Biochemist: How does the starting design, a 64-residue minibinder, sit on its target, a DUF1266 domain-containing protein from Actinomycetota?

The target sequence is: MSIDADVVIRRAVAEGDAWQSWRALRLRGEAPREAPQIPSQHEEGGFIGPTGRPSPGATGEGLCHLKILGLTDSGAAAIAGDFLHESRTPAEAWLDSPDDVAGELDGAAGSRVWATASAACGLLAIGLDPGERAFMLLRGEADPEGRFTGGAYPTFAAAGAWWLREGERTEMAEWALRWVREWTEDWWGPWERATALTFWAAAGIPPENPTVERFLDDLSDEAPSDGWPDDLGLTLRTLEVAHHFNSA

The starting binder is: MPTIEELEEKEERLLDEYFEVLDKIKEARDAGAPKEVLASYAKQRDEKFDAIIAQYEEDKRRKA

Co-folded model of the target and the binder:
Amino acid sequence: MSIDADVVIRRAVAEGDAWQSWRALRLRGEAPREAPQIPSQHEEGGFIGPTGRPSPGATGEGLCHLKILGLTDSGAAAIAGDFLHESRTPAEAWLDSPDDVAGELDGAAGSRVWATASAACGLLAIGLDPGERAFMLLRGEADPEGRFTGGAYPTFAAAGAWWLREGERTEMAEWALRWVREWTEDWWGPWERATALTFWAAAGIPPENPTVERFLDDLSDEAPSDGWPDDLGLTLRTLEVAHHFNSA
Amino acid sequence: MPTIEELEEKEERLLDEYFEVLDKIKEARDAGAPKEVLASYAKQRDEKFDAIIAQYEEDKRRKA
């Protein structure tokens, strides 16, 4: 790994908030048992999206992050799960606000697939049931090449959700992982790679998977040795996913 | 004013219609349908989903 973990941990303790410091200490096995309050989690349980309000998509990703941090039995995970249960539509689908949607999702259909895939993956990662209709929706939104409606974000989240639902060797997850590996390699930045790896780590996709290997290699090659100077969050996330897959 | 049973029946019908369109999209893609046909189905899919959400939001207002 190109990032110097000791430098980053000292940086997080010196400059980070309590949550970032706790995460850094965890990488060395030195974190207190109880995690501090998570700044990106609203008191009602949902994780905050770009508008500053809780969103199902951000909450599913947040649950996947909590899973790789060993916090599935925490109060934070429980109230995030409650938020997703209360925000679920009758179709067992989730919706992010249009303003919470990444620009590459191309509108309401992509937002629906992203939020549903993210929520389903996050709920399964902490042992909760997203519902059968969630997977009927996701099955209907995949094309024969493995791309889910909305492109990269829905597809990498759906790969995690399907892997958890059906275990290794599911066709849906394997096709989605292959699509991501073959079609998004040249256009993704480090946040996209770290986010995708977060879903896949939470899902238990092994480090030997060719898509995981490529994303880890690319993220490691892009990362400065001291981490990204203006993005401690990305720096810590990169270390956390690398730590997860190196310990598998 | 519709009964609870009438509202539940409408929701179930809207759900059935939505998932039926999803099945048609999958069948059309598997058969190699032209992009114009797939776009028409995608528009129907979005309209059916919007109808589900509109009914759900209306039902929430009636319960309030």

Structural biologist: All structures and binding effects here are computed predictions, not experimental measurements. Residues numbered up to 64 are the binder's, and every higher number I mention is the target's.

Two binder helices meet a target loop, around R88 to L95, and the helices nearby. On binder helix 1, E11 and L15 rest against loop residues P90 and A91. Y18 meets L137, F19 lies against R133, M136 and L137, and R29 reaches the stretch from A142 to P144. On helix 2, R45 and D46 form salt bridges with E141 and R112 respectively, while F49, I53 and Y56 line the loop.

Biochemist: Each round is compared with the best design so far, the reference. I'm worried the first changes, E11L/Y56W, might wreck binding. Should I be?

Structural biologist: No, they are predicted to enhance it. L11 keeps the contact with target P90 without glutamate's charge, and W56 covers T89 as well as the P90 that tyrosine touched. More nonpolar surface around the proline plausibly helps, though neither change can take the credit alone. Both enter the reference.

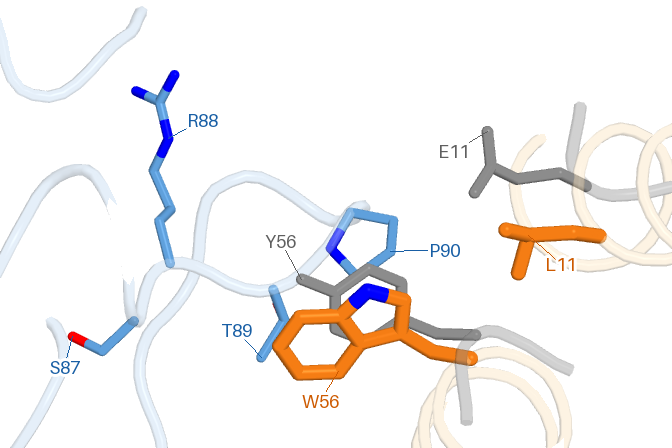
E11L/Y56W beside target S87, R88, T89 and P90, with old side chains gray, new ones orange and target residues blue. The close-ups each come from a single predicted structure, whose polar contacts are dashed; the discussion ignores those that don't recur across predictions.

Biochemist: Predict the effect of L11F on complex formation.

Structural biologist: It is predicted to be disfavoured. Phenylalanine touches P90 as leucine did, but binder L15 loses that proline, while Y18 regains L137. The ring may crowd its neighbour one helical turn away. L11 stays.

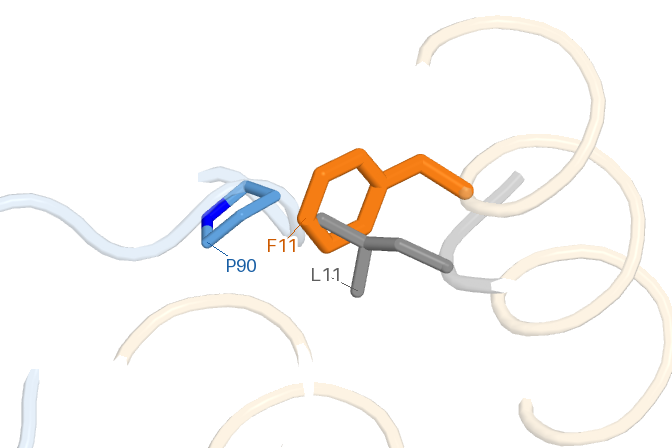
L11F beside target P90.

Biochemist: Gain, loss or no change from R29I?

Structural biologist: A predicted gain. In the reference, arginine hydrogen-bonds to the backbone of target G140 and A142, whereas isoleucine only grazes R139 and G140. Meanwhile, binder R45 takes up a hydrogen bond to the G140 backbone, and L22 shifts from L137 to M136. The benefit may lie in this rearrangement, although F19 and K26 give up contacts. I29 is carried forward.

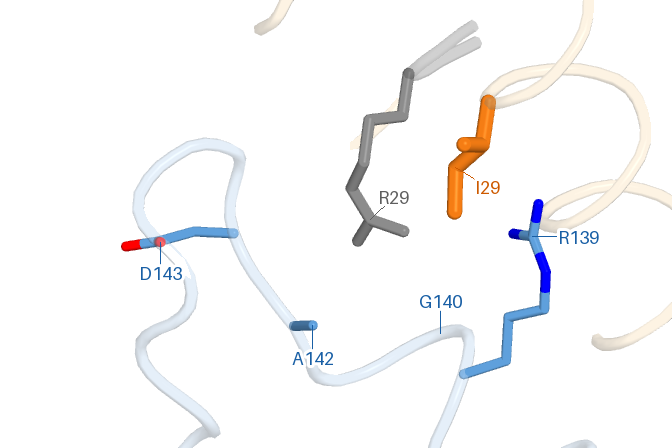
R29I with target R139, G140, A142 and D143.

Biochemist: Will the target be bound less tightly after K26V?

Structural biologist: No, more tightly, by prediction. This helix 1 lysine has no lasting contact in the reference, and valine just brushes M136 and R139. Elsewhere, I29 settles against R139, F19 reaches E92 and I52 meets A91. Removing a positive charge near target R139 is a plausible reason. V26 joins the reference.

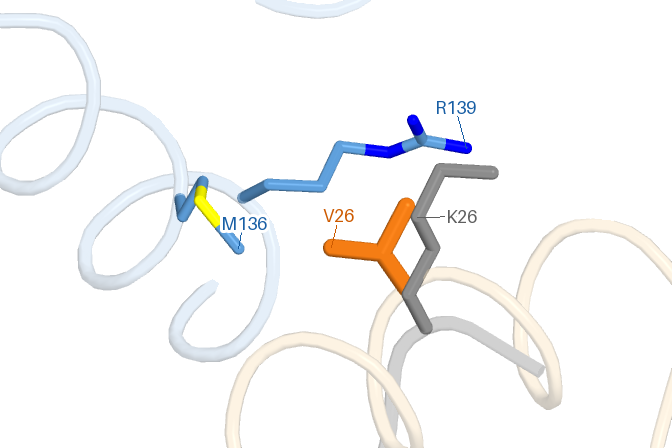
K26V near target M136 and R139.

Biochemist: Is complex formation favoured or disfavoured by L22A/R45M?

Structural biologist: Strongly disfavoured, in the prediction. Alanine still touches M136, with less surface to offer than leucine. Methionine lies against L137 but gives up arginine's salt bridge to E141 and hydrogen bond to G140. I suspect those losses outweigh any relief of repulsion from target R112, but the two changes aren't separated. Neither is kept.

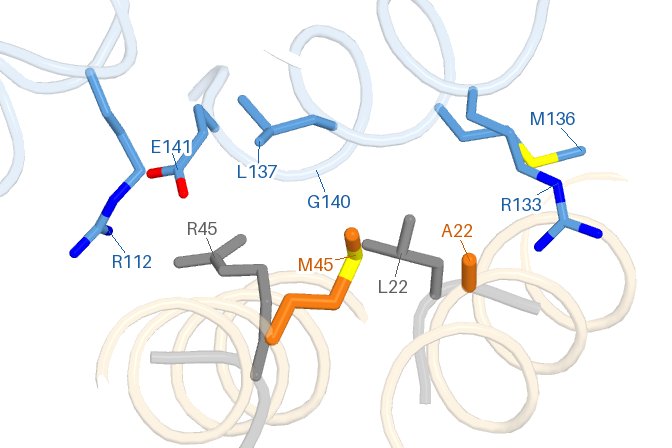
L22A/R45M among target R112, R133, M136, L137, G140 and E141.

Biochemist: In your opinion, does I53H push affinity up or down?

Structural biologist: Computed affinity goes far down. On helix 2, isoleucine rests against T89, while histidine meets L95 instead. F19 also loses E92, and I52 loses A91. A polar ring seems to fit this loop less well than a branched hydrocarbon, and the reference keeps I53.

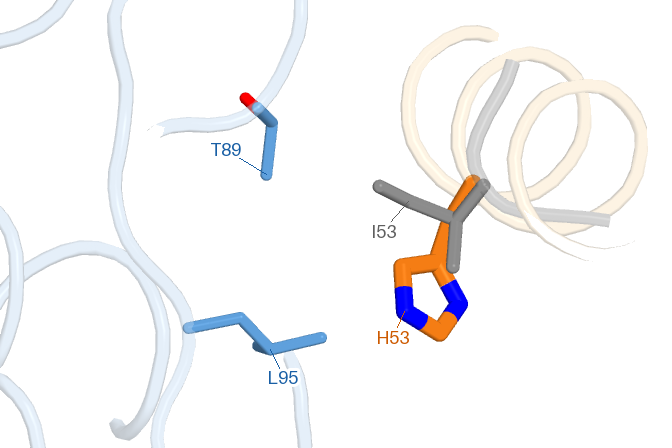
I53H with target T89 and L95.

Biochemist: Should I worry that I29V might harm binding?

Structural biologist: Yes, binding is predicted to worsen. Valine, one carbon smaller, touches P144 instead of R139. Contacts shift along helix 1 too: Y18 leaves A91, F19 trades E92 for M136, and L22 moves from M136 to L137 and G140. Isoleucine may help set how the whole helix sits, and it stays.

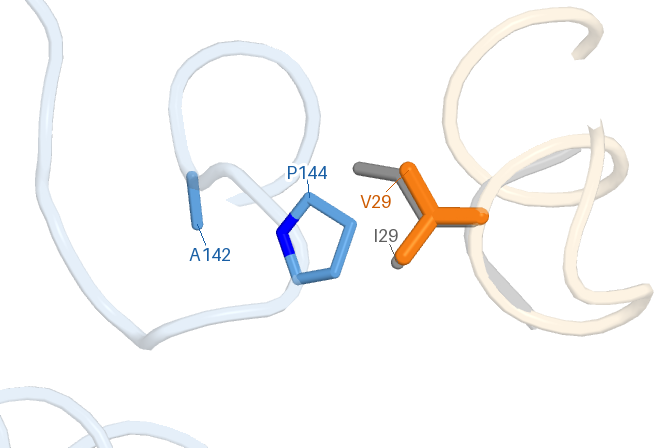
I29V near target A142 and P144, with the old binder laid onto the new pose.

Biochemist: What do you predict for complex formation with V26F/W56Y?

Structural biologist: It should be strongly disfavoured. F26 makes fuller contact than valine, against R139 and G140, but I29 loses R139 and binder D30 loses its salt bridge to it. Tyrosine at 56 keeps P90 and lets go of T89. Crowding around R139, thinner coverage of the loop, or both could be responsible. The reference stands.

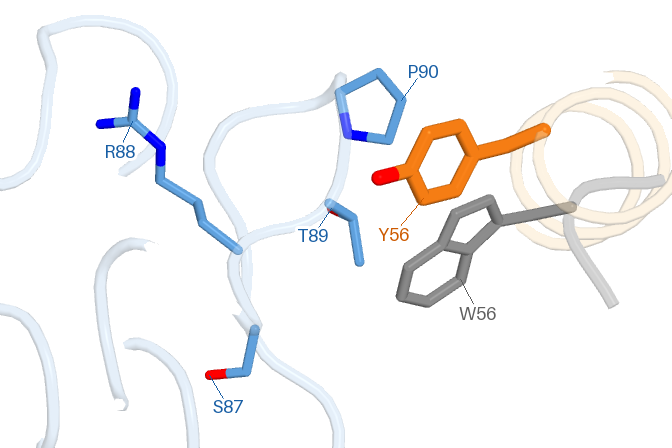
W56Y beside target S87, R88, T89 and P90.

Biochemist: Is V26Q/D59I a gain, a loss or neither?

Structural biologist: A computed gain. Where valine made only glancing contact, glutamine rests against M136 and hydrogen-bonds to both its backbone and R139. A neutral amide can donate and accept hydrogen bonds without repelling arginine. Position 59, on helix 2, makes no steady contact before or after, so Q26 is the likelier contributor, though it isn't tested alone. Both changes enter the reference.

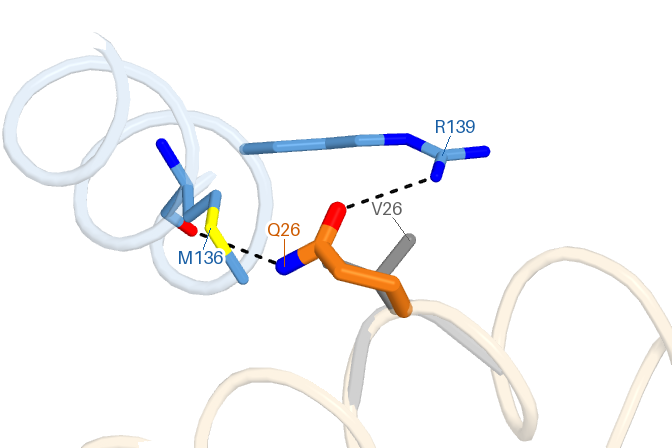
V26Q with target M136 and R139.

Biochemist: Does F19I/I52N leave the target less tightly bound?

Structural biologist: Yes, much less tightly, as modelled. F19 spans from loop residues A91 and E92 to R133 on a target helix, whereas isoleucine reaches only R133. Asparagine at 52 loses the faint contact isoleucine had with P90 and A91. Losing the bridging ring may matter most, but that is an inference from a paired change. Both are dropped.

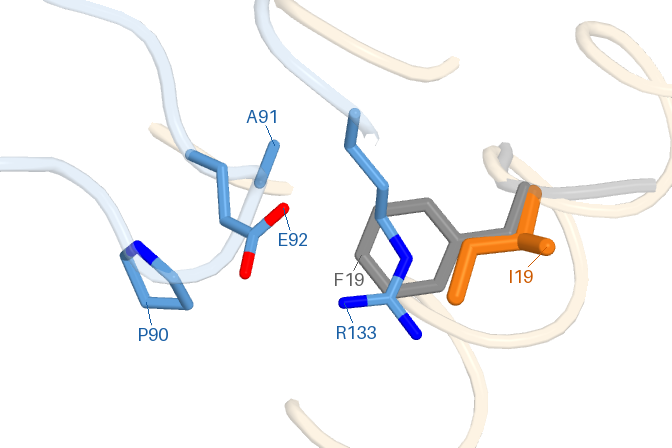
F19I among target P90, A91, E92 and R133.

Biochemist: Does Q26M/F49Q favour or disfavour the complex?

Structural biologist: It is predicted to disfavour it heavily. Methionine touches R139 but cannot reproduce glutamine's hydrogen bonds. On helix 2, Q49 keeps phenylalanine's contact with R112 but loses A91, and I53 comes away from T89. Both binder helices give something up, so I can't blame one change. The reference is unchanged.

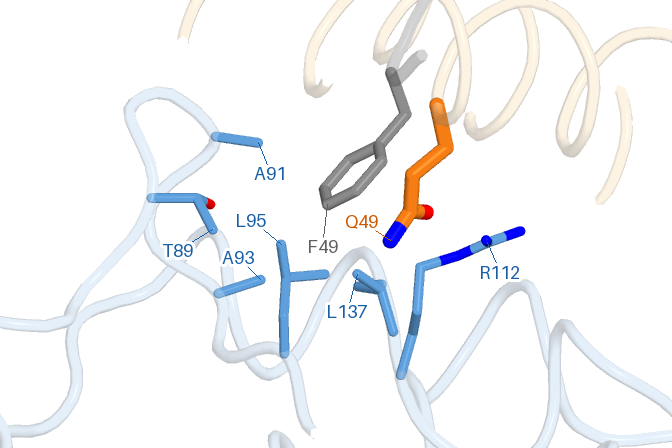
F49Q among target T89, A91, A93, L95, R112 and L137.

Biochemist: Which way do you think I29V pushes affinity now that Q26 is present?

Structural biologist: Sharply down, by prediction. Isoleucine's contact with R139 disappears, and valine finds no steady replacement. Q26 also loses its packing and backbone hydrogen bond with M136, which suggests that I29 helps hold its neighbour in place. I29 remains.

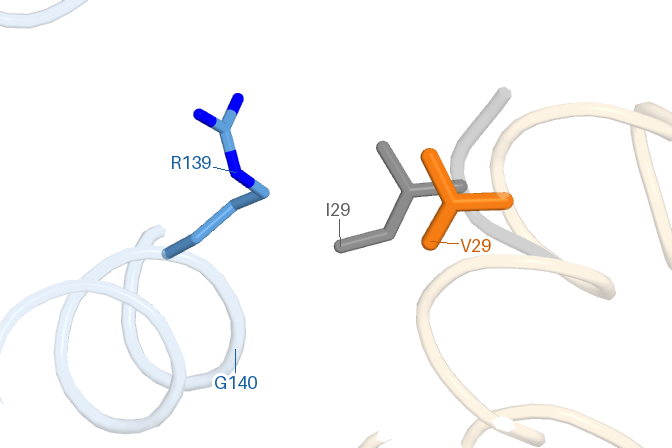
I29V beside target R139 and G140.

Biochemist: I'm worried I29W could spoil binding. Should I be?

Structural biologist: Yes, binding is expected to be far worse. Tryptophan leaves R139 for target M172, and Q26 again loses its hold on M136. With both smaller and larger side chains faring worse, the position appears to need a particular shape as well as hydrophobicity. The change is dropped.

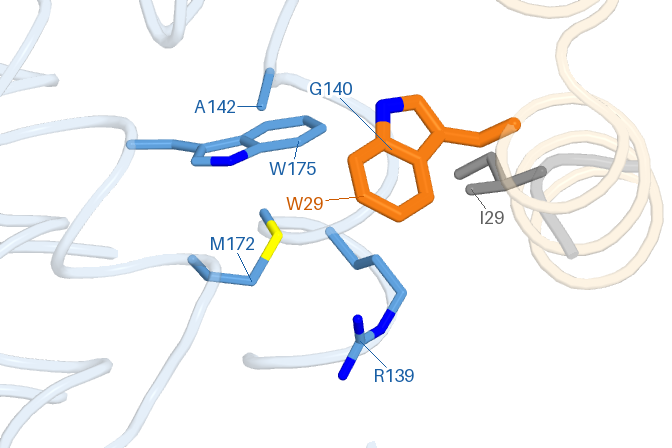
I29W with target R139, G140, A142, M172 and W175.

Biochemist: Predict how F19E/D30H affects complex formation.

Structural biologist: It is predicted to be strongly disfavoured. E19 gains a salt bridge with R133 but loses the ring's contacts with A91 and E92, and target E92 may repel it. H30 gives up aspartate's salt bridge to R139, and Q26 loses its hydrogen bonds. The new charge pair apparently cannot make up for all that, and neither change is kept.

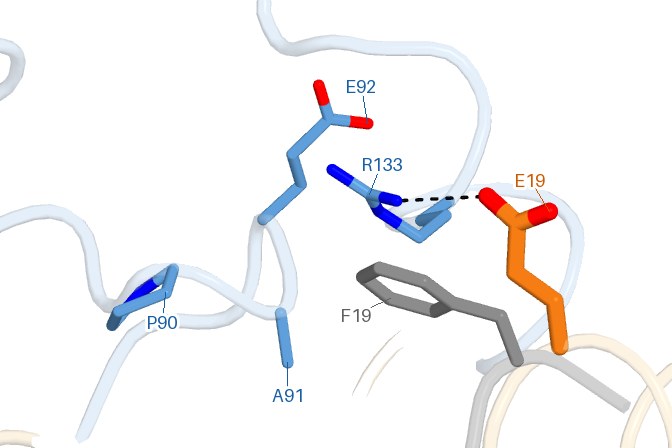
F19E among target P90, A91, E92 and R133.

Biochemist: Gain, loss or no change from Y18W/I29W?

Structural biologist: A large predicted loss. W18 keeps tyrosine's contact with A91 and adds L137. Binder W29 leaves R139, this time for target W175, and Q26 comes off M136. Since I29W fares badly alone, this says little about Y18W, except that it doesn't rescue the design. The reference holds.

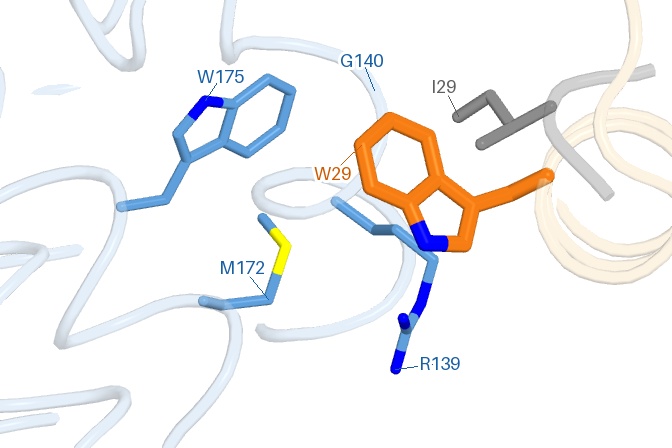
I29W near target R139, G140, M172 and W175.

Biochemist: Will L11Y loosen the hold on the target?

Structural biologist: Yes, predicted binding is much weaker. L11 only skims P90 in this reference. Tyrosine makes fuller contact there, while F19 loses A91. Those small shifts don't explain so large a drop, although it agrees with phenylalanine's poor showing here. Leucine stays.

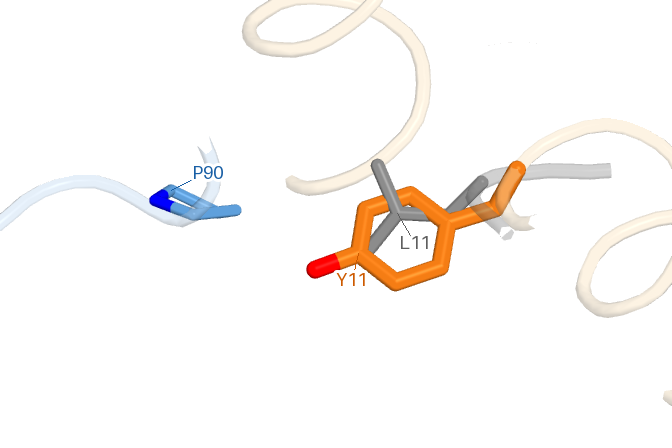
L11Y beside target P90.

Biochemist: Is the complex favoured or disfavoured by R45Y/I53H?

Structural biologist: Strongly disfavoured, in the prediction. The binder can't be placed reliably, so I can't describe new contacts. The changes remove the arginine that engages G140 and E141 and the isoleucine that meets T89. I53H is already damaging alone, leaving tyrosine's share unknown. Neither is adopted.

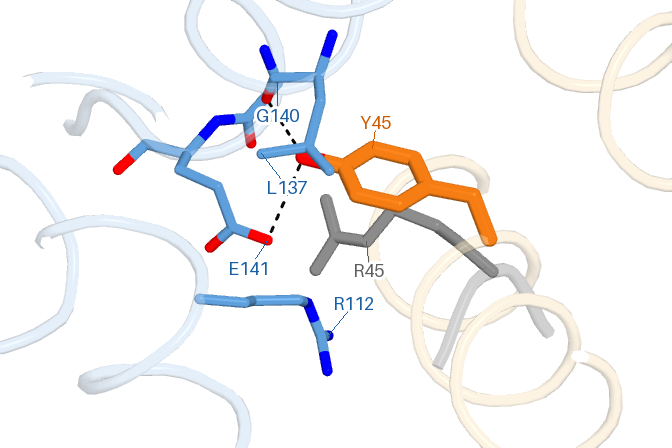
R45Y with target R112, L137, G140 and E141.

Biochemist: Which design is best overall?

Structural biologist: The reference from round nine, carrying E11L/K26Q/R29I/Y56W/D59I relative to the start. It is predicted to bind far better than the starting design, and its interface is modelled with confidence.

Its sequence is: MPTIEELEEKLERLLDEYFEVLDKIQEAIDAGAPKEVLASYAKQRDEKFDAIIAQWEEIKRRKA

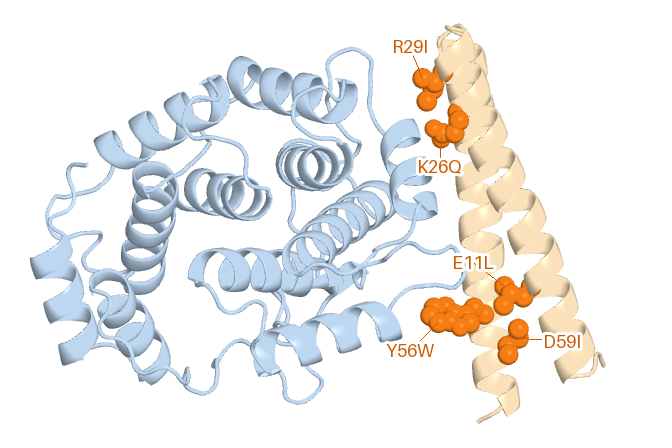
The whole final complex, with the target pale blue, the binder pale orange and side chains that differ from the start as orange spheres.

Biochemist: So what does this target want from a binder?

Structural biologist: The predictions favour largely nonpolar coverage of the target loop: binder L15 on P90, Y18 on A91, I53 on T89, and the broad W56 ring across T89 and P90. Phenylalanines at 19 and 49 link that loop to target R133 and R112. Position 11 prefers leucine to either aromatic ring tried.

Along the target helix from M136 to E141, they favour a mix of close fit and polar pairing. Binder L22 covers M136, the Q26 amide hydrogen-bonds to the M136 backbone and R139, I29 rests against R139, and acidic D30 pairs with its charge. R45 engages G140 and E141, while D46 pairs with R112. L15 and D46 are never varied, so their roles rest on modelled contacts alone.

The clearest things to avoid, judging by single changes, are phenylalanine or tyrosine at 11, lysine at 26, arginine, valine or tryptophan at 29, and histidine at 53. With less certainty about each position, the paired changes also argue against giving up the rings at 19 and 49, the amide at 26, the tryptophan at 56, or the charges at 30 and 45.